# Designing a minibinder against the SelB winged helix

The target is a winged-helix region of Anaeroglobus geminatus SelB, the elongation factor that delivers selenocysteine to the ribosome. The site spans helices, a strand and nearby loops.

Target sequence: MSDGACKEEGSLIAAASFTVKFNEKQTALRKKIEETVLKSGYTPVKKAEFYSLDQEAEGVVEALCGSSFVQLTPEYVISGEYFNKAVQAIHDYIREHGRMALGDFRDITDSSRKSSMLILEYADSLDITRRVENYRVLGSYWNRQQ

Starting minibinder, 68 residues: GNPSSYGENLFLTFPFKKRLLKQLEEALKEFPSAIVKENKKFKLINIAVFGKEKEEARRKIVELLASQ

In silico complex, binder last:
Amino acid sequence: MSDGACKEEGSLIAAASFTVKFNEKQTALRKKIEETVLKSGYTPVKKAEFYSLDQEAEGVVEALCGSSFVQLTPEYVISGEYFNKAVQAIHDYIREHGRMALGDFRDITDSSRKSSMLILEYADSLDITRRVENYRVLGSYWNRQQ
Amino acid sequence: GNPSSYGENLFLTFPFKKRLLKQLEEALKEFPSAIVKENKKFKLINIAVFGKEKEEARRKIVELLASQ
Repeated sequence: MSDGACKEEGSLIAAASFTVKFNEKQTALRKKIEETVLKSGYTPVKKAEFYSLDQEAEGVVEALCGSSFVQLTPEYVISGEYFNKAVQAIHDYIREHGRMALGDFRDITDSSRKSSMLILEYADSLDITRRVENYRVLGSYWNRQQ
Repeated sequence: GNPSSYGENLFLTFPFKKRLLKQLEEALKEFPSAIVKENKKFKLINIAVFGKEKEEARRKIVELLASQ
């Protein structure tokens, strides 16, 4: 057992408590962090980028996951607004064209290959998309929407 | 379907623990839109819940975690 286990439980508690009230200092920090991630659009942001801002930044980032942010990987978050836009774009594109290649998604989002892969691999993990060789189709997530 | 009818969904990520995965699956089985999946690459549990159900699902998840 290590401090890593305690850290993981702290992250779980923060994420589950995304209705946590912020004091005045935390509110200012939250707005700065939210603005940065929102301005990054479809380019996911490393959570650790914020940790030097304030000793409370890690807790604030974790509290925002599940509300303003979607955590794509242990390291990366994206604006919830942009992730929802990505989901809509994926749905519409594949319904219209039958499939979506990585390059199609890069064109839709005007994002790097890395950014697109981070988003699409997360979408795969939730059955929003299903990868077939070098392209994707809609996954079973969309069957649950009916 | 209509993109505006999907609304915003709940997306949550937790460190993988086998007991937690089973507990989340049980807690969320009453929500037809809920997806609970292990991401083995990153050792995570990824959750999605469709808009209408997200607030009740959120409360169930909070209750579960508080009981840990």

All structures and outcomes here are computed, not measured. Mutations are always in the binder, and each mutant is compared with its parent, the best design so far.

## The binder's helices and loops

We start with methionine in place of Glu8, which grazes target Asn84, and tyrosine in place of Arg58, which rests on target Phe18. Predicted binding deteriorates sharply. Neither new residue holds a contact and the binder shifts, though either mutation could be responsible.

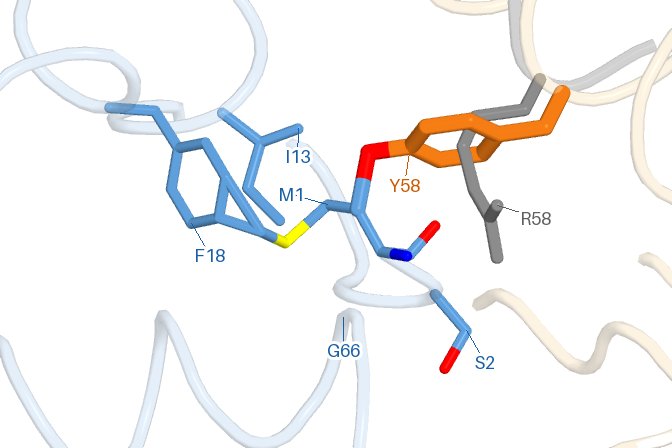
Tyrosine in place of Arg58 near target Ile13, Phe18 and Gly66, with the old side chain gray, the new orange and the target blue. Each close-up shows one of several predicted models, with close polar atoms joined by dashes; the text follows the consensus of the predictions, so the two can differ.

Next is leucine in place of Ala27, in helix 1 and clear of the target. This does essentially nothing to modelled binding. The leucine also makes no steady contact, which probably explains the indifference.

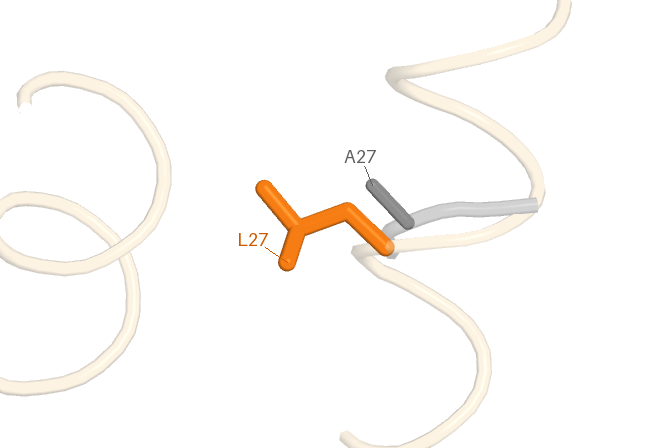
Leucine in place of Ala27, with no target residue close enough to draw.

Tyrosine in place of Lys17 alters a loop residue salt-bridged to target Glu9. Predicted affinity decreases. The ring packs against and hydrogen-bonds to target Glu8 instead, and the pose moves; a neutral side chain may suit this acidic stretch less well.

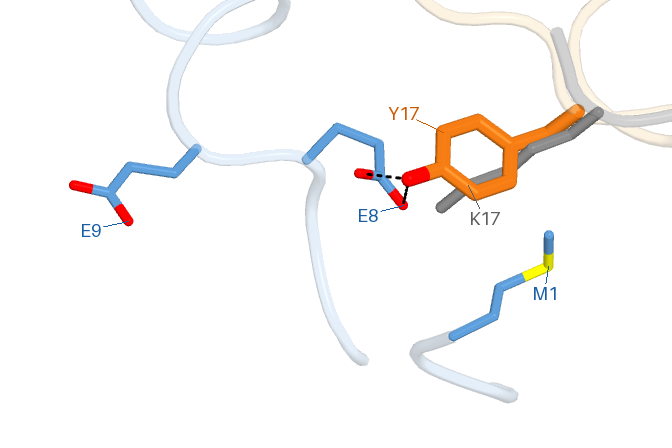
Tyrosine in place of Lys17 beside target Glu8 and Glu9.

## Strand 3 and its surroundings

Consider methionine in place of Leu44, which lies on target Thr73 and Pro74, with glutamate in place of Lys52, which has no steady partner. Computed affinity is raised, and this becomes the parent. Met44 keeps the same partners and Glu52 finds none, so the contacts don't explain the gain.

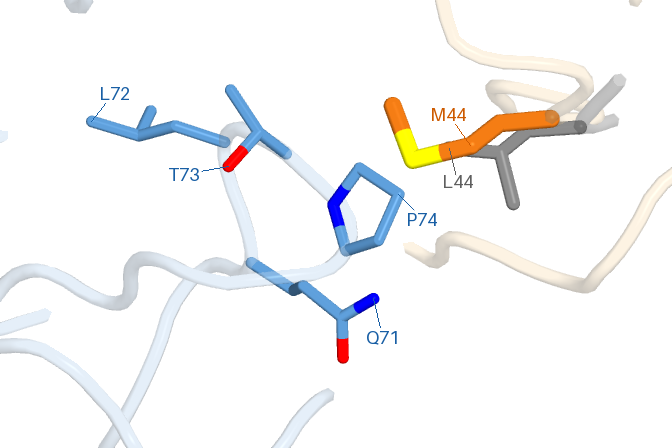
Methionine in place of Leu44 by target Thr73 and Pro74.

The next mutant has histidine in place of Tyr6, tryptophan in place of Phe14 and histidine in place of Asn39. The originals touch target Gln88, Leu12 and, faintly, Ser125, respectively. Predicted binding deteriorates severely. No reliable pose emerges, so the cause can't be located.

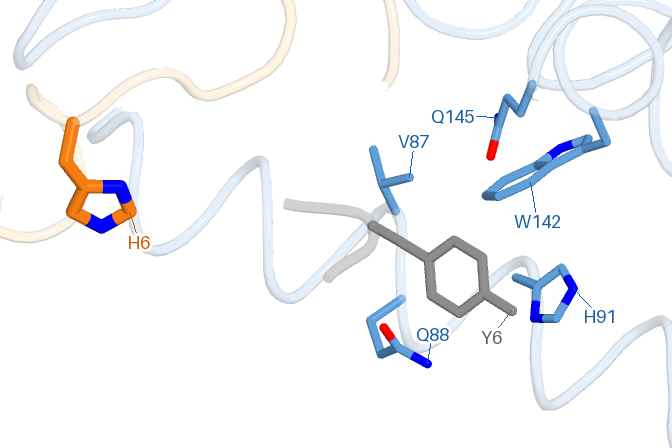
Histidine in place of Tyr6, overlaid on the parent's pose near target Gln88, His91 and Trp142.

Now take serine in place of Phe50, whose ring leans on target Gln145. This improves modelled binding and is carried forward. Serine hydrogen-bonds to that glutamine, suggesting this spot favors a polar partner over a greasy one.

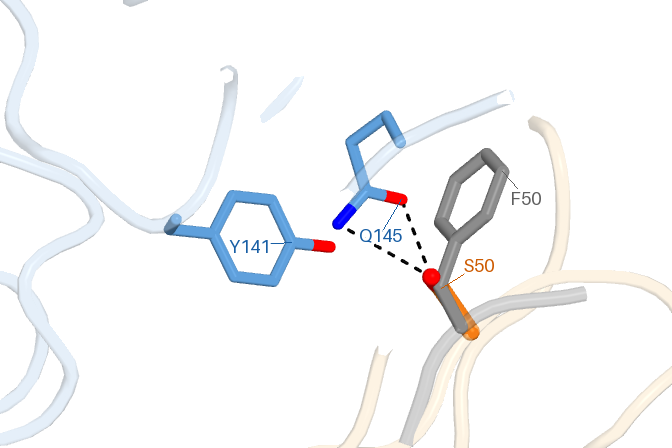
Serine in place of Phe50 near target Tyr141 and Gln145.

Then come alanine in place of Leu20, glutamate in place of Ala48 and methionine in place of Arg58. Leu20 brushes target Leu12, and Ala48 sits against target Leu126 and Tyr141. Arg58 packs on target Ala16 and Phe18 and hydrogen-bonds to the backbone of target Ala16 and Gly66. Predicted affinity plummets, with no dependable pose. Burying a charge at 48 and losing the arginine's bonds are both plausible causes.

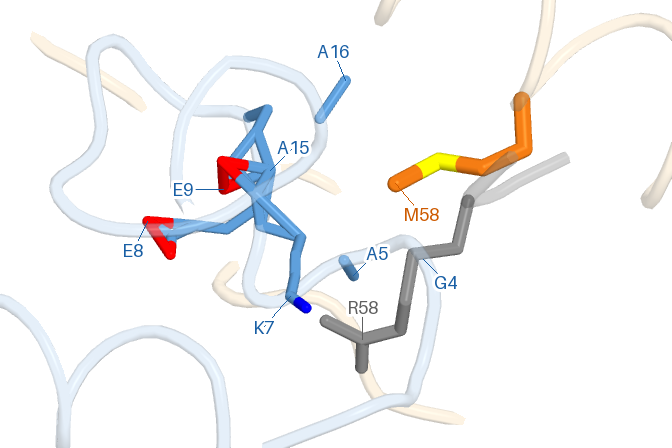
Methionine in place of Arg58 with target Glu8, Glu9, Ala15 and Ala16.

Consider phenylalanine in place of Tyr6, currently without a steady contact, plus tyrosine in place of Phe42 and tryptophan in place of Met44, both on target Thr73 and Pro74. Computed affinity is greatly lowered. Phe6 reaches target His91, Trp142 and Gln145, Tyr42 keeps its partners, and Trp44 spreads onto target Gln71 and Leu72. But binder Thr13 loses target Gln71, so the bulky tryptophan may be crowding the neighboring strand.

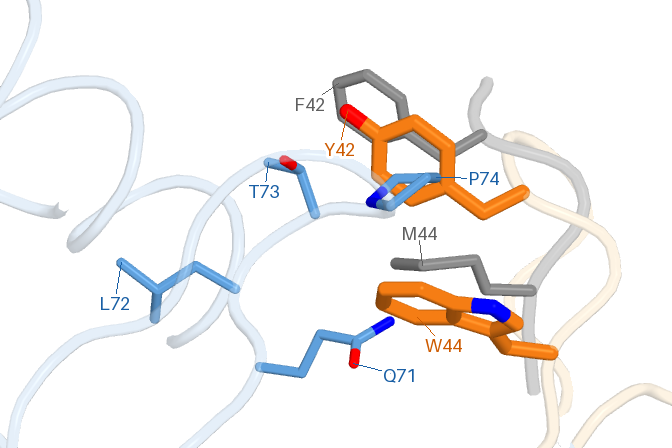
Tryptophan in place of Met44 and tyrosine in place of Phe42 along target Gln71 to Pro74.

What about tyrosine in place of Phe42 alone, over target Thr73 and Pro74? Predicted binding persists about unchanged, and the parent stays. Either ring packs there, which points to the other mutations in the previous mutant's loss.

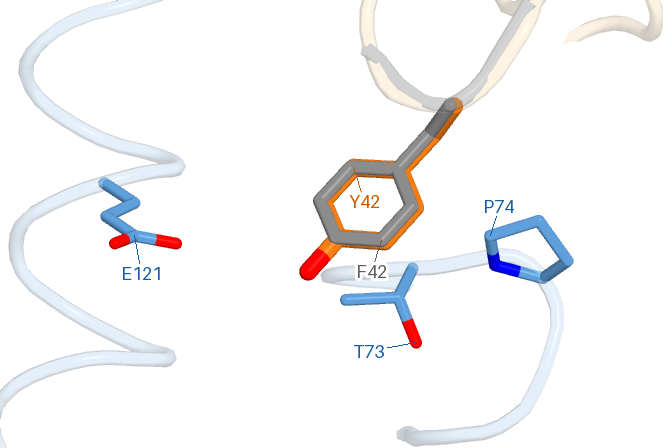
Tyrosine in place of Phe42 near target Thr73, Pro74 and Glu121.

## The sheet face and helix 2

Here we have serine in place of Phe11, alanine in place of Ile35 and methionine in place of Lys41. Phe11 nestles among target Val70, Phe83, Leu126 and Ile128; Ile35 covers target Leu126, Tyr141 and Arg144; Lys41 pairs with target Glu121. The combination drastically reduces modelled binding and leaves no trustworthy pose. Stripping hydrophobic bulk and a salt bridge together is probably too much.

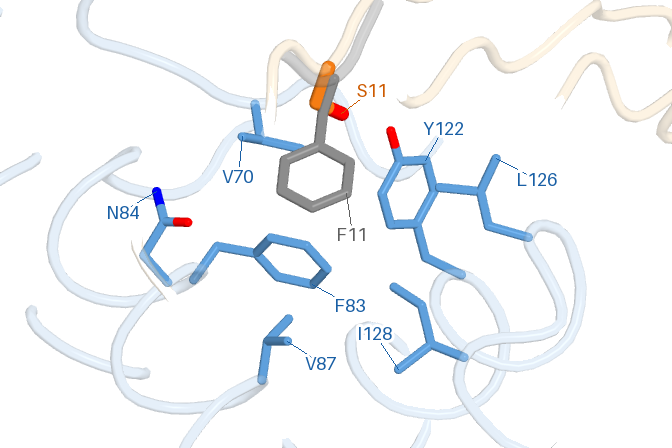
Serine in place of Phe11, overlaid on the parent's pose among target Val70, Phe83, Leu126 and Ile128.

In helix 2, tryptophan goes in place of Arg58, with its bonds to the target backbone, and tyrosine in place of Val62, which touches target Ala16 and Ser17. Predicted affinity decreases. Trp58 rests on target Ala15 and Tyr62 only skims target Ala16. The rings apparently can't replace the hydrogen bonds and compact packing.

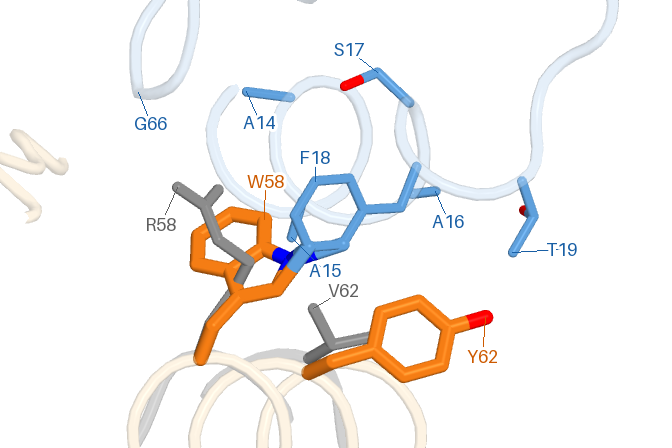
Tryptophan in place of Arg58 and tyrosine in place of Val62 near target Ala15, Ala16 and Ser17.

Consider glutamine in place of Asn46, with alanine in place of the noncontacting Glu55. Asn46 hydrogen-bonds to target Ser125 and packs against target Tyr122 and Leu126. Computed affinity is lowered. Gln46 keeps the bond but leaves Tyr122, the pose shifts, and binder Thr13 releases target Gln71. The longer amide may push the sheet out of position, though Ala55 could contribute.

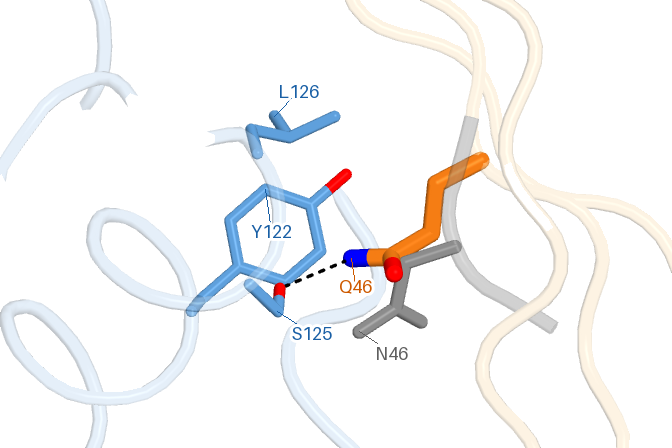
Glutamine in place of Asn46 by target Tyr122, Ser125 and Leu126.

Arginine in place of Lys17 changes a residue now salt-bridged to target Glu8. Predicted binding holds about level, and the parent stays. Arginine forms no steady contact, so the bridge seems dispensable; the earlier tyrosine's cost may reflect the shifted pose or lost charge.

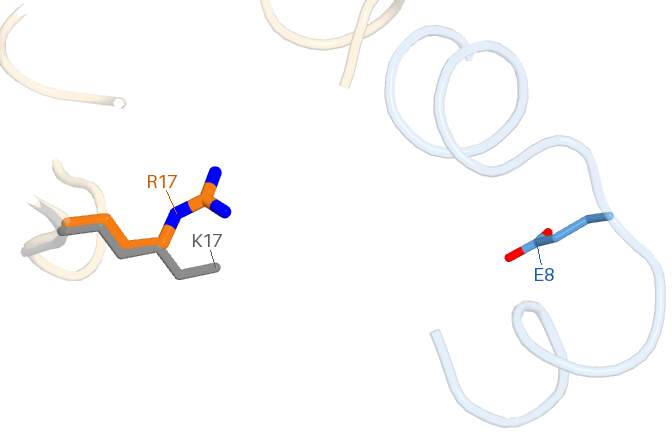
Arginine in place of Lys17 near target Glu8.

## Strands 1 and 3

This mutant combines serine in place of Thr13, tyrosine in place of Phe42 and glutamine in place of Ser50. Thr13 packs on target Gln71 and bonds to its backbone, Phe42 covers target Thr73 and Pro74, and Ser50 bonds to target Gln145. Modelled binding improves, giving a new parent. Ser13 keeps the backbone bond and Tyr42 the packing. Gln50 still bonds to Gln145, packs against it and target Tyr141, and reaches the Tyr141 backbone with a hydrogen bond. That reach is a likely contributor, but it isn't isolated.

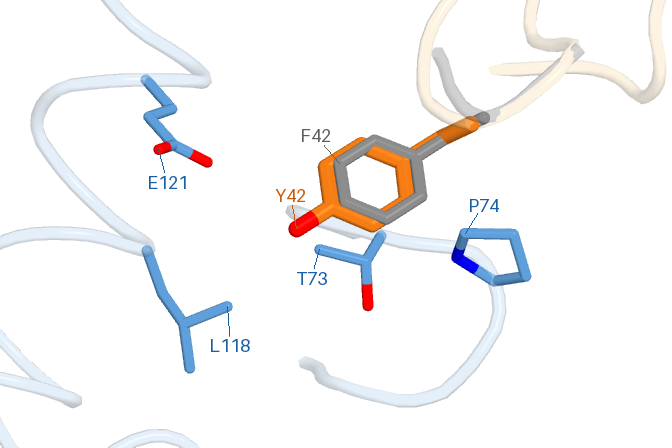
Tyrosine in place of Phe42 with target Thr73, Pro74, Leu118 and Glu121.

Lysine in place of Gln50 changes that link to target Tyr141 and Gln145. Predicted affinity decreases. Lysine still lies on Tyr141 and bonds to the backbone of target Arg144, but loses glutamine's hydrogen bonds. An amide, able to both donate and accept, seems the better match.

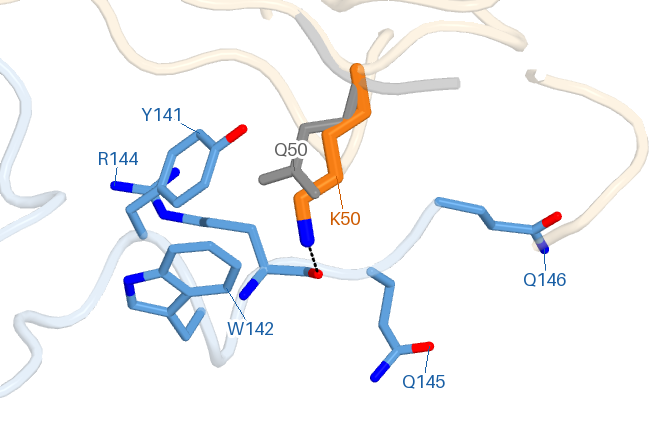
Lysine in place of Gln50 near target Tyr141, Arg144 and Gln145.

Consider leucine in place of Phe11, in its hydrophobic pocket, with aspartate in place of Ser33, which grazes target Arg144. Computed affinity is lowered steeply. Asp33 settles against Arg144, while Leu11 retains only target Phe83. An underfilled pocket is the likelier cause, though the aspartate isn't cleared.

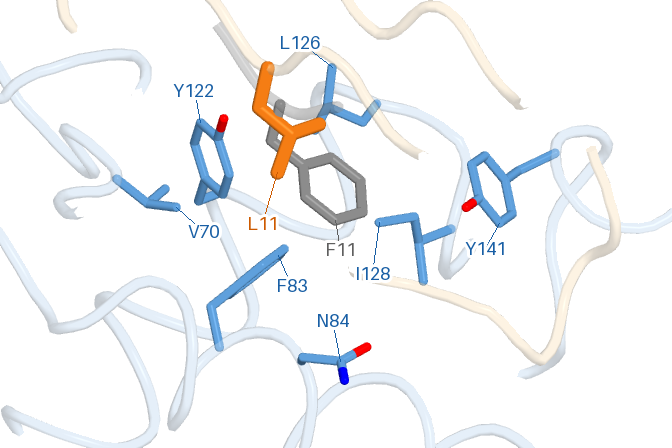
Leucine in place of Phe11 among target Val70, Phe83, Leu126 and Ile128.

Alanine in place of Glu8 trims a residue at the edge of target Asn84. Predicted binding stays about the same, and the parent is kept. Alanine touches just as lightly, hinting that losing Arg58 mattered more in the first mutant.

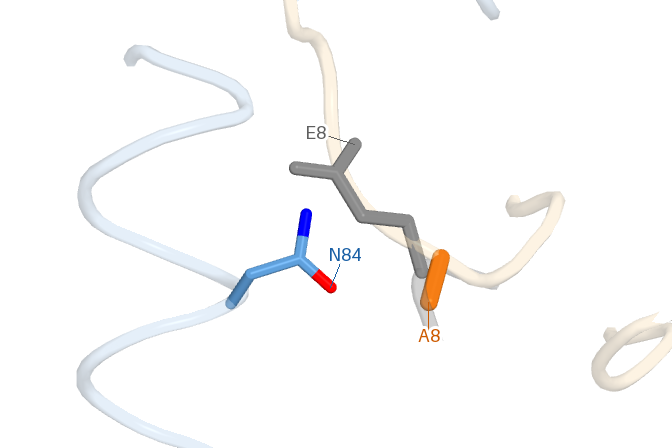
Alanine in place of Glu8 near target Asn84.

Now take arginine in place of both the pocket residue Phe11 and Glu53, which hydrogen-bonds to target Gln146. This reduces modelled binding. Arg11 packs on target Phe83 and Leu126 and bonds to target Asn84, but abandons target Val70 and Ile128; Arg53 holds nothing. Charge in a greasy pocket and the lost Gln146 bond could both contribute.

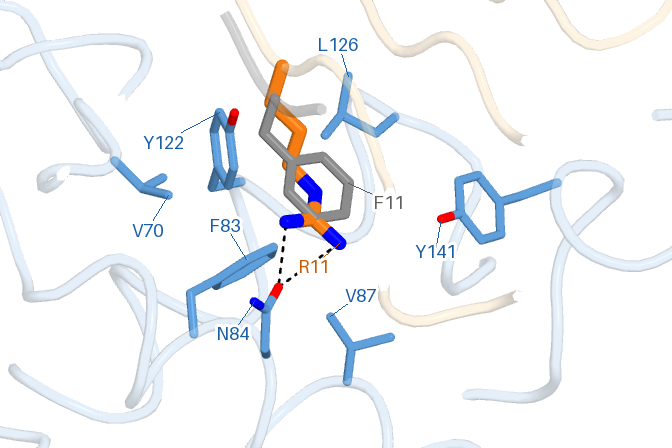
Arginine in place of Phe11 among target Val70, Phe83, Asn84 and Leu126.

## What the target wants

The best design carries Ser13, Tyr42, Met44, Gln50 and Glu52. It is predicted to bind far better than the start, with a confidently modelled interface.

Final sequence: GNPSSYGENLFLSFPFKKRLLKQLEEALKEFPSAIVKENKKYKMINIAVQGEEKEEARRKIVELLASQ

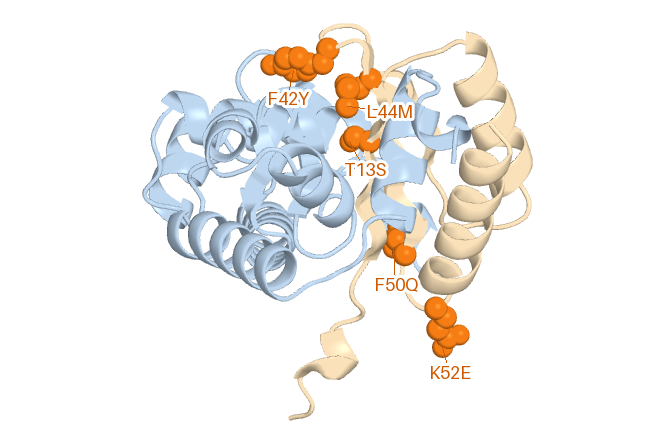
The final complex, with the target pale blue, the binder pale orange and side chains that differ from the start as orange spheres.

The predictions favor a hydrophobic center: binder Phe11 filling the pocket by target Phe83, with Ile35 and a small Ala48 over target Leu126 and Tyr141. Over target Pro74, they favor phenylalanine or tyrosine at 42 and a slender methionine at 44.

Around that center, they favor a hydroxyl at 13 for the target's Gln71 backbone, asparagine at 46 for target Ser125, glutamine at 50 for target Tyr141 and Gln145, and arginine at 58 for the target's Gly66 backbone. Binder Lys37 and Lys41 pair with target Asp127 and Glu121, and Glu53 with target Gln146.

They disfavor tyrosine at 17 and lysine at 50. With less certainty, since these changes came in combinations, they also argue against shrinking or charging position 11, tryptophan at 44, lengthening 46, charging 48 and replacing Arg58.